# A minibinder and a BFN domain, side chain by side chain

Our target is a BFN domain-containing protein from Spirosomataceae: MQKIEVNVIALTESVSKPQHYVLILQEPKSKKRIPIIIGIHEAKSIAMFMEKLTPSRPQTHDLFISFFDKLQSKLKEVFIHTLDDQTYYSKVFFHDTYKALHEIDARPSDAIAIAIRCDCPIFISELILETTGYLIDEKGREKKGSYAEYSMRELEELLEKVILKEDYESAIRIREAIERRKKAQ

Our starting design is a minibinder of 65 residues: RRVDFLELLILVDLYEAADNGEPLDYEGFKEILESIEKEYNIDVSDEEYEDFKDRYMEKAEELQQ

Predicted complex (target, then binder):
């Protein structure tokens, strides 16, 4: 399985899910962006670190880092490896004091919050990048309707609505988005 | 941006206040903003204050409908 390095480049409020944010990752070579919907609390943790704001007390992700430091373990990388039914799966990789490699299942939001604090690389599977990645035009707009923020159920509901209106151009784009999502599984 | 991050902090506390059944009024905004200013040792300009107040009150109204 080919893994591709990505960087965190933005957080924006979700238009489709209240109290959620969209974490935007970007692959440096292609400039493709991958949107990941995360909860507002995890968005806060990521944003606080990216903005270099230090709270008066350590928070959950800070405590995690301190725990690993005390055990003399070294965080190696994060890998977002699977997209299944709108849920992204990731692993945090680390070496223990004997240099043995271990992995921990993690939500991408937590894994990324850890990775940025440790300055370790974030990878995503090539398949996910190909199926969910989108490009922006010279005006900063998404080049085509990606529908990346929508769940599979939302896409299917939208498809039914546009077919009823006989908007077949939108229906084609929505169907392509559905097929791309199925390939990622 | 600092402004976008501060808005996120205010929204987190607003949503928590809503979940706890606390009043989502102007006094609530003042308490939230003061707490954030103290926690992160920041000062908010008059213009930023009015912007954050307007965004808070708009979102609070949405949550109470």
């Amino acid at each position: 399985m080919q893994k591709i390095e990505v960087n965190v480049i933005a957080l924006t409020e979700s238009v489709s899910k209240p109290q959620h944010y969209v974490l935007i990752l970007q692959e440096p070579k292609s400039k493709k962006r991958i949107p990941i919907i995360i909860g507002i609390h995890e968005a806060k943790s990521i944003a606080m670190f990216m903005e270099k704001l230090t709270p008066s007390r350590p928070q959950t992700h800070d405590l995690f880092i301190s725990f690993f430091d005390k055990l003399q373990s070294k965080l190696k990388e994060v890998f977002i490896h699977t997209l299944d039914d709108q849920t992204y799966y990731s692993k945090v990789f680390f070496h223990d004091t004997y240099k043995a490699l271990h992995e921990i299942d993690a939500r991408p939001s937590d894994a990324i919050a850890i990775a940025i604090r440790c300055d370790c690389p974030i990878f995503i599977s090539e398949l996910i990048l190909e199926t969910t990645g989108y490009l922006i035009d010279e005006k900063g707009r998404e080049k085509k309707g990606s529908y990346a923020e929508y769940s599979m159920r939302e896409l299917e509901e939208l498809l039914e609505k546009v077919i009823l209106k006989e908007d077949y151009e939108s229906a084609i784009r929505i169907r392509e988005a559905i097929e791309r999502r199925k390939k990622a599984q | 941006r600092r402004v976008d991050f501060l808005e996120l902090l205010i929204l987190v506390d607003l949503y928590e206040a809503a979940d706890n059944g606390e009043p989502l009024d102007y006094e609530g905004f003042k308490e939230i903003l003061e707490s954030i200013e103290k926690e992160y040792n920041i000062d908010v300009s008059d213009e930023e204050y009015e912007d954050f107040k307007d965004r808070y009150m708009e979102k609070a109204e949405e949550l109470q409908q």

The site centers on a helical stretch of the target carrying I40, H41, A43, K44, A47, M48 and E51. Strands contribute E13 and Y21, and loops add Q19, the run from L53 to R57, and Q59.

The binder's first helix lays F5, L8, L9, V12 and Y15 against this surface. Its second helix meets the target loop around P55 through E39 and Y40, and its third offers K59 to target E13.

Every structure and every verdict on binding here comes from computational prediction, with nothing measured. We compare each variant with the incumbent, the best design up to that point.

## The charged edges of the site

We begin with F5->K in the binder's first helix, where the phenylalanine rests against target A47, M48, E51 and L53. The substitution is computed to be favorable, and this variant becomes the incumbent. The lysine keeps contact with target A47 and E51 and forms a salt bridge with the latter, while binder L9 picks up target M48. A charge partner probably suits that glutamate better than an aromatic ring does.

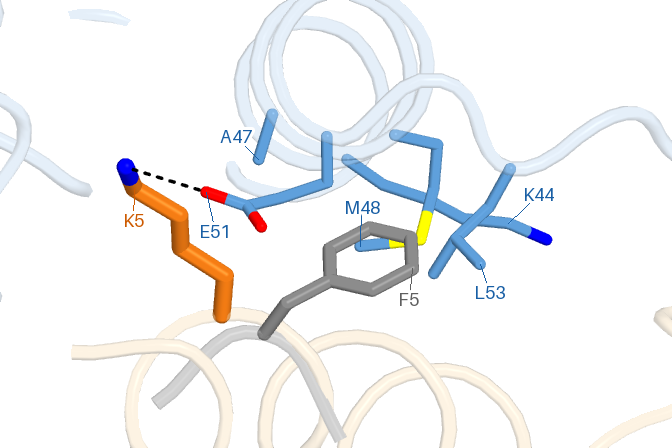
Binder F5->K beside target A47, M48, E51 and L53, with the old side chain in gray, the new one in orange and target residues in blue. Dashes in these pictures mark polar contacts in a single prediction; the text follows the consensus of the predictions, so the two can differ.

In the third helix we have R55->Y, replacing an arginine that makes no lasting contact with the target. The computed effect is favorable, so Y55 is carried forward with K5. The tyrosine only grazes target E13 and Y21. Binder L11 gains contact with target I40, although binder E39 loses its packing against target S56, and binder Y40 a hydrogen bond to target Q59. The benefit may be indirect, since these contacts do not clearly explain it.

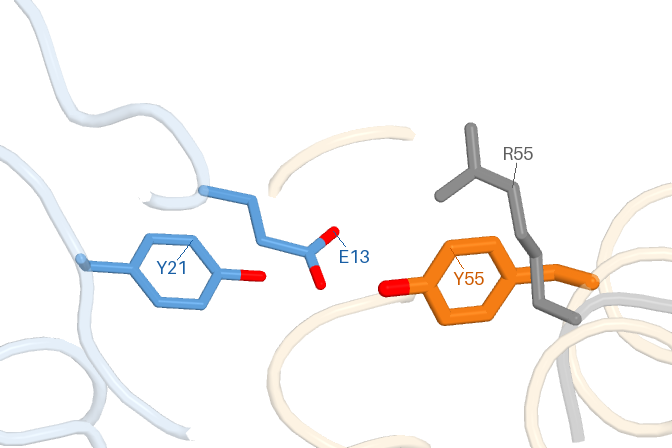
Binder R55->Y, shown with target E13 and Y21.

## Along the first helix

Now consider L9->W. In the incumbent, this leucine lies against target K44 and M48. The variant is computed to be strongly unfavorable, and the leucine stays. The binder can no longer be placed reliably on the target, so we have no new contacts to read. One plausible explanation is that tryptophan's double ring is too large for this spot.

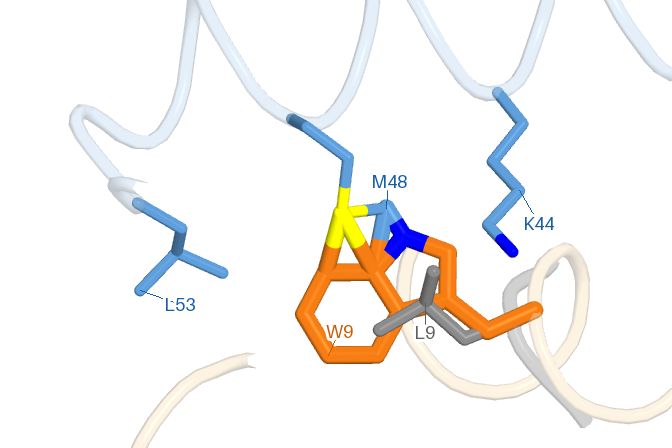
Binder L9->W, with target K44, M48 and L53.

The substitution L6->M changes a leucine that just brushes target L53. It is computed to be highly unfavorable and is dropped. The methionine finds no stable contact, and the binder shifts on the target. Binder K5 loses its salt bridge to target E51, binder L8 leaves target A43, and binder E39 leaves target P55. This suggests that a residue at the margin can help set the position of the whole binder.

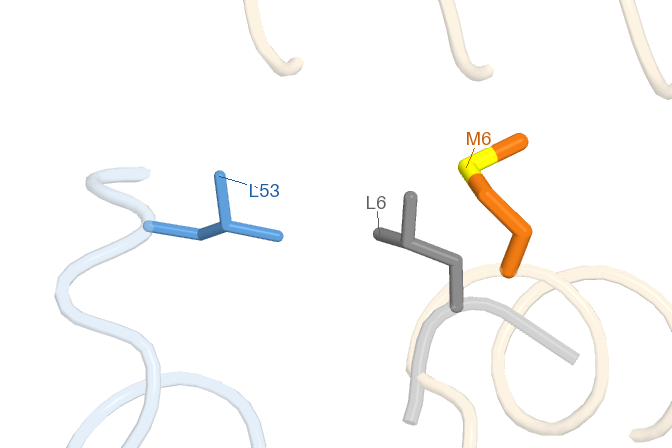
Binder L6->M, drawn with target L53.

With V12->A, we shorten a side chain that touches target I40 and K44. Here the computed result is strongly unfavorable, so valine remains. Alanine still reaches target I40 but not K44, and binder L8 also loses its contact with target I40. Valine's two methyl groups seem to fill space that supports the neighboring packing as well.

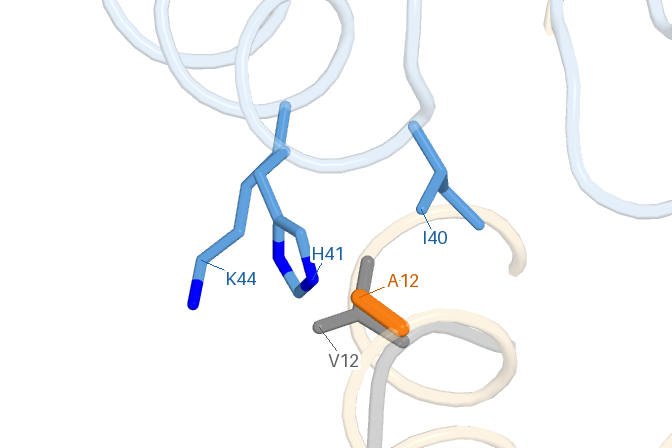
Binder V12->A, near target I40, H41 and K44.

One helical turn back is L8->W, where the leucine nestles among target Y21, I40, A43 and K44. This variant is computed to be very unfavorable and is set aside. No dependable bound arrangement emerges. The likely trouble is that a hollow suited to leucine cannot accept a broad, rigid indole ring.

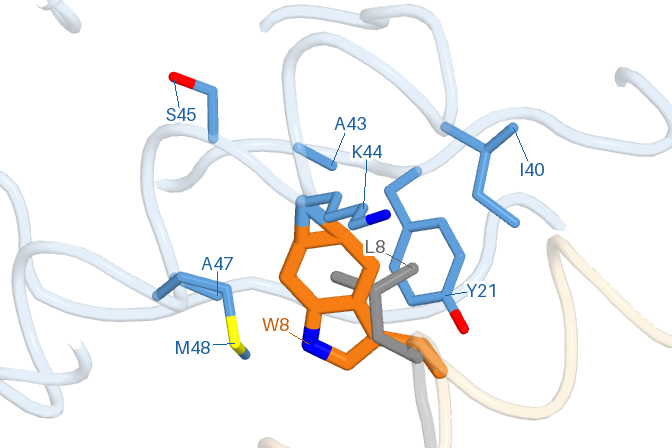
Binder L8->W, amid target residues including Y21, I40, A43 and K44.

## The target loop and the hollow beside Y21

Over in the second helix, Y40->I replaces a binder tyrosine that spreads across target M48, L53, T54 and P55. The change is computed to be unfavorable, and we keep the tyrosine. Of those partners, isoleucine retains only L53. Binder E39 gains a salt bridge with target K44 but loses contact with target P55. Perhaps a side chain branched so near the backbone sits awkwardly against this loop.

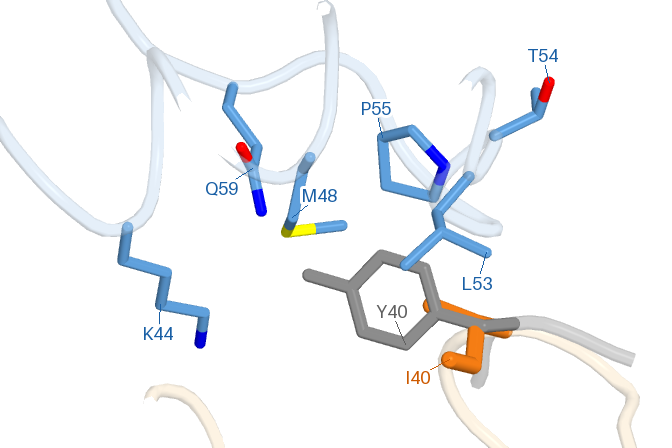
Binder Y40->I, facing target M48, L53, T54 and P55.

Back in the first helix, L8->H puts histidine where leucine meets target Y21, I40, A43 and K44. The outcome is computed to be strongly unfavorable, leaving the incumbent in place. The prediction yields no trustworthy placement of the binder. Histidine is much smaller than tryptophan, so bulk is probably only part of the story: a flat, polar ring may be a poor match for this largely nonpolar hollow.

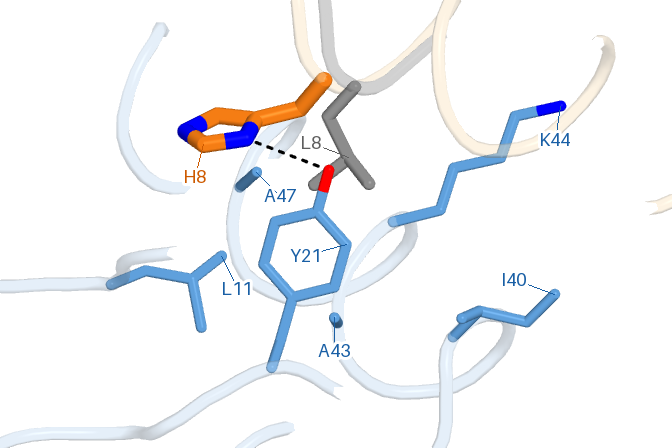
Binder L8->H, with target Y21, I40, A43, K44 and A47 around it.

What about Y40->K, which puts a positive charge where the binder's ring covers target M48, L53, T54 and P55? It is computed to be highly unfavorable and goes no further. The bound arrangement is too uncertain to inspect. We might infer that the charge is unwelcome beside the nonpolar M48 and L53 of the target, or that target K44 repels it.

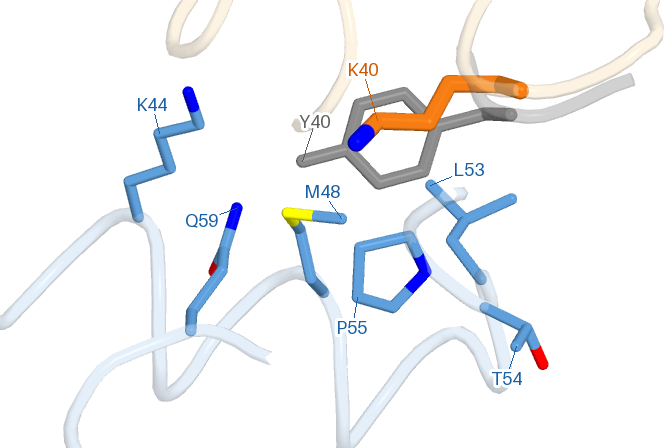
Binder Y40->K, alongside target K44, M48, L53, T54 and P55.

## Across from target E13

The substitution K59->D reverses a charge in the third helix, where the lysine forms a salt bridge with target E13. The reversal is computed to be unfavorable, and lysine is retained. Aspartate places its negative charge close to the target's glutamate, so an attraction has most likely turned into a repulsion.

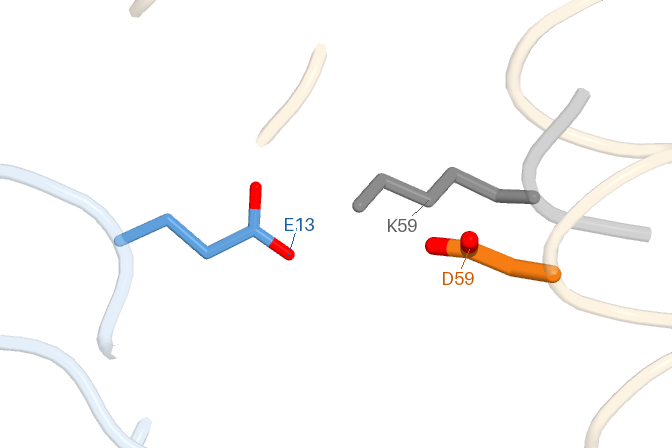
Binder K59->D, opposite target E13.

## The target helix and its adjoining loop

We return to the binder leucine that leans on target K44 and M48, now with L9->F. This variant is computed to be about neutral, and the incumbent stands. Phenylalanine keeps both contacts and adds target L53. Binder K5 reaches target M50, while binder E39 trades its backbone hydrogen bond with target S56 for packing against that residue. A single ring apparently fits where tryptophan does not, with gains and losses that may cancel.

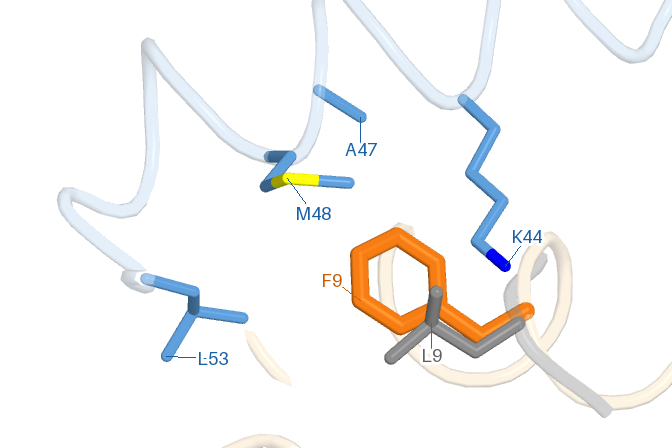
Binder L9->F, against target K44, A47, M48 and L53.

In Y40->F, only the hydroxyl is removed from the binder tyrosine lying over target M48, L53, T54 and P55. The computed effect is unfavorable, so tyrosine stays. Phenylalanine touches the same target residues, which leaves the loss unexplained by contacts. Possibly a neutral polar group is useful here, near solvent or the loop's backbone.

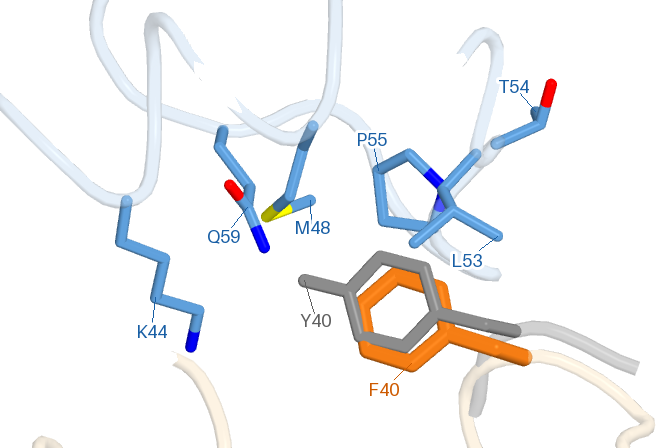
Binder Y40->F, with target M48, L53, T54, P55 and Q59.

Next, L8->I swaps leucine for its isomer in the hollow formed by target Y21, I40, A43 and K44. This substitution is computed to be strongly favorable and joins K5 and Y55 in the incumbent. Isoleucine has the same partners, but binder L6 now settles against target M48 and L53, and binder L11 against target E13. Moving the branch point may let the whole helix seat more snugly while keeping the hollow filled with an aliphatic group.

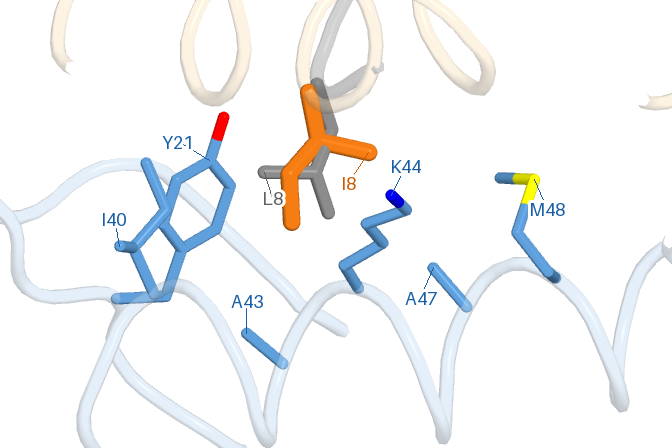
Binder L8->I, among target Y21, I40, A43 and K44.

On that background, Y40->N puts a small amide in place of the ring that spans target M48, L53, T54 and P55. It is computed to be roughly neutral and is not adopted. Asparagine touches only target L53, but binder N41 gains a hydrogen bond to the backbone of target T54. Binder L6 exchanges target M48 for E51, and binder E39 loses its contact with target P55 and a hydrogen bond to target S56. The new bond may offset these losses, so a ring does not appear essential, at least with binder I8 present.

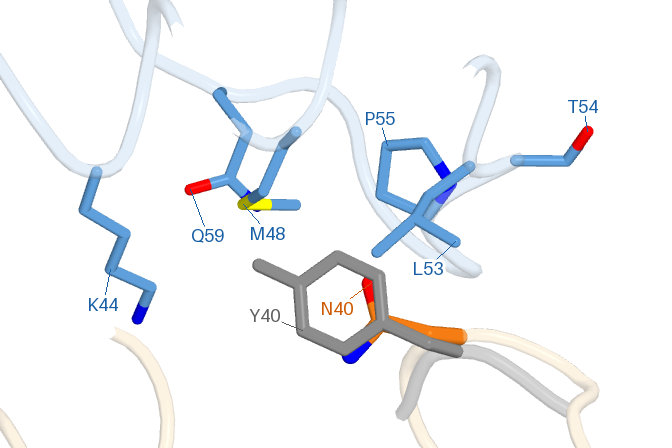
Binder Y40->N, beside target M48, L53, T54 and P55.

Now take V12->E, which introduces an acid where the binder's valine contacts target I40 and K44. The variant is computed to be unfavorable, and valine is kept. Glutamate preserves both contacts, touches and hydrogen-bonds to target H41, and forms a salt bridge with target K44. Meanwhile, binder E39 loses its packing with target P55 and a hydrogen bond to target S56. Those losses, and the cost of partly burying a charge, may outweigh the new bonds.

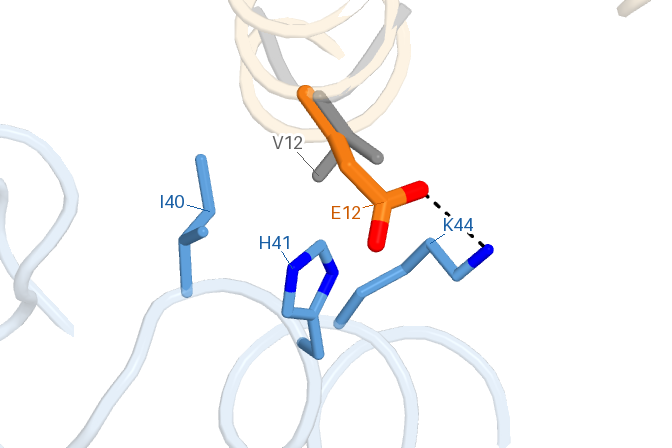
Binder V12->E, next to target I40, H41 and K44.

## The interface as a whole

The best design of the series carries F5->K, L8->I and R55->Y: RRVDKLEILILVDLYEAADNGEPLDYEGFKEILESIEKEYNIDVSDEEYEDFKDYYMEKAEELQQ

It is computed to be far more favorable than the start, and its interface is predicted with confidence. In this complex, binder Y55 hydrogen-bonds to target E13.

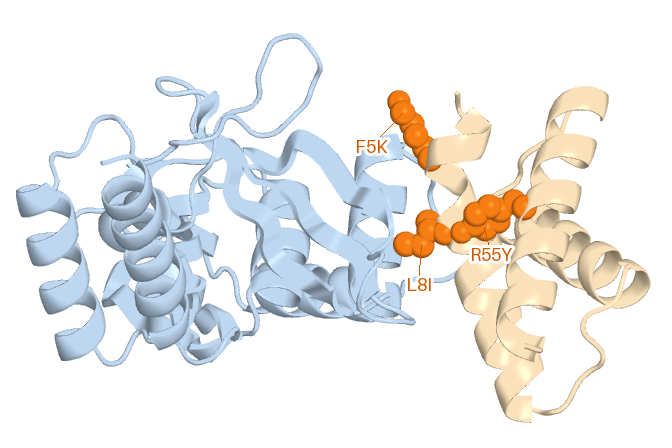
The whole final complex, with the target in pale blue, the binder in pale orange and the side chains that differ from the start as orange spheres.

So what does this target want? Along the binder's first helix, the predictions favor closely fitted nonpolar side chains: isoleucine at 8, valine at 12, leucine at 6, and leucine or phenylalanine at 9. Binder L11 and Y15 extend that surface over target I40, though neither is varied here.

At the edges, they favor partners for the target's glutamates: binder K5 for E51, and binder Y55 and K59 for E13. Against the loop, binder E39 hydrogen-bonds to target S56, and binder position 40 does best with an uncharged residue bearing a polar group, either tyrosine or asparagine.

The predictions argue against tryptophan at binder positions 8 and 9, histidine at 8, methionine at 6, alanine or glutamate at 12, and aspartate at 59. At binder position 40, they disfavor isoleucine, phenylalanine and especially lysine. Extra contacts alone do not make a better design on this surface, where the predictions appear to reward matching shape and charge.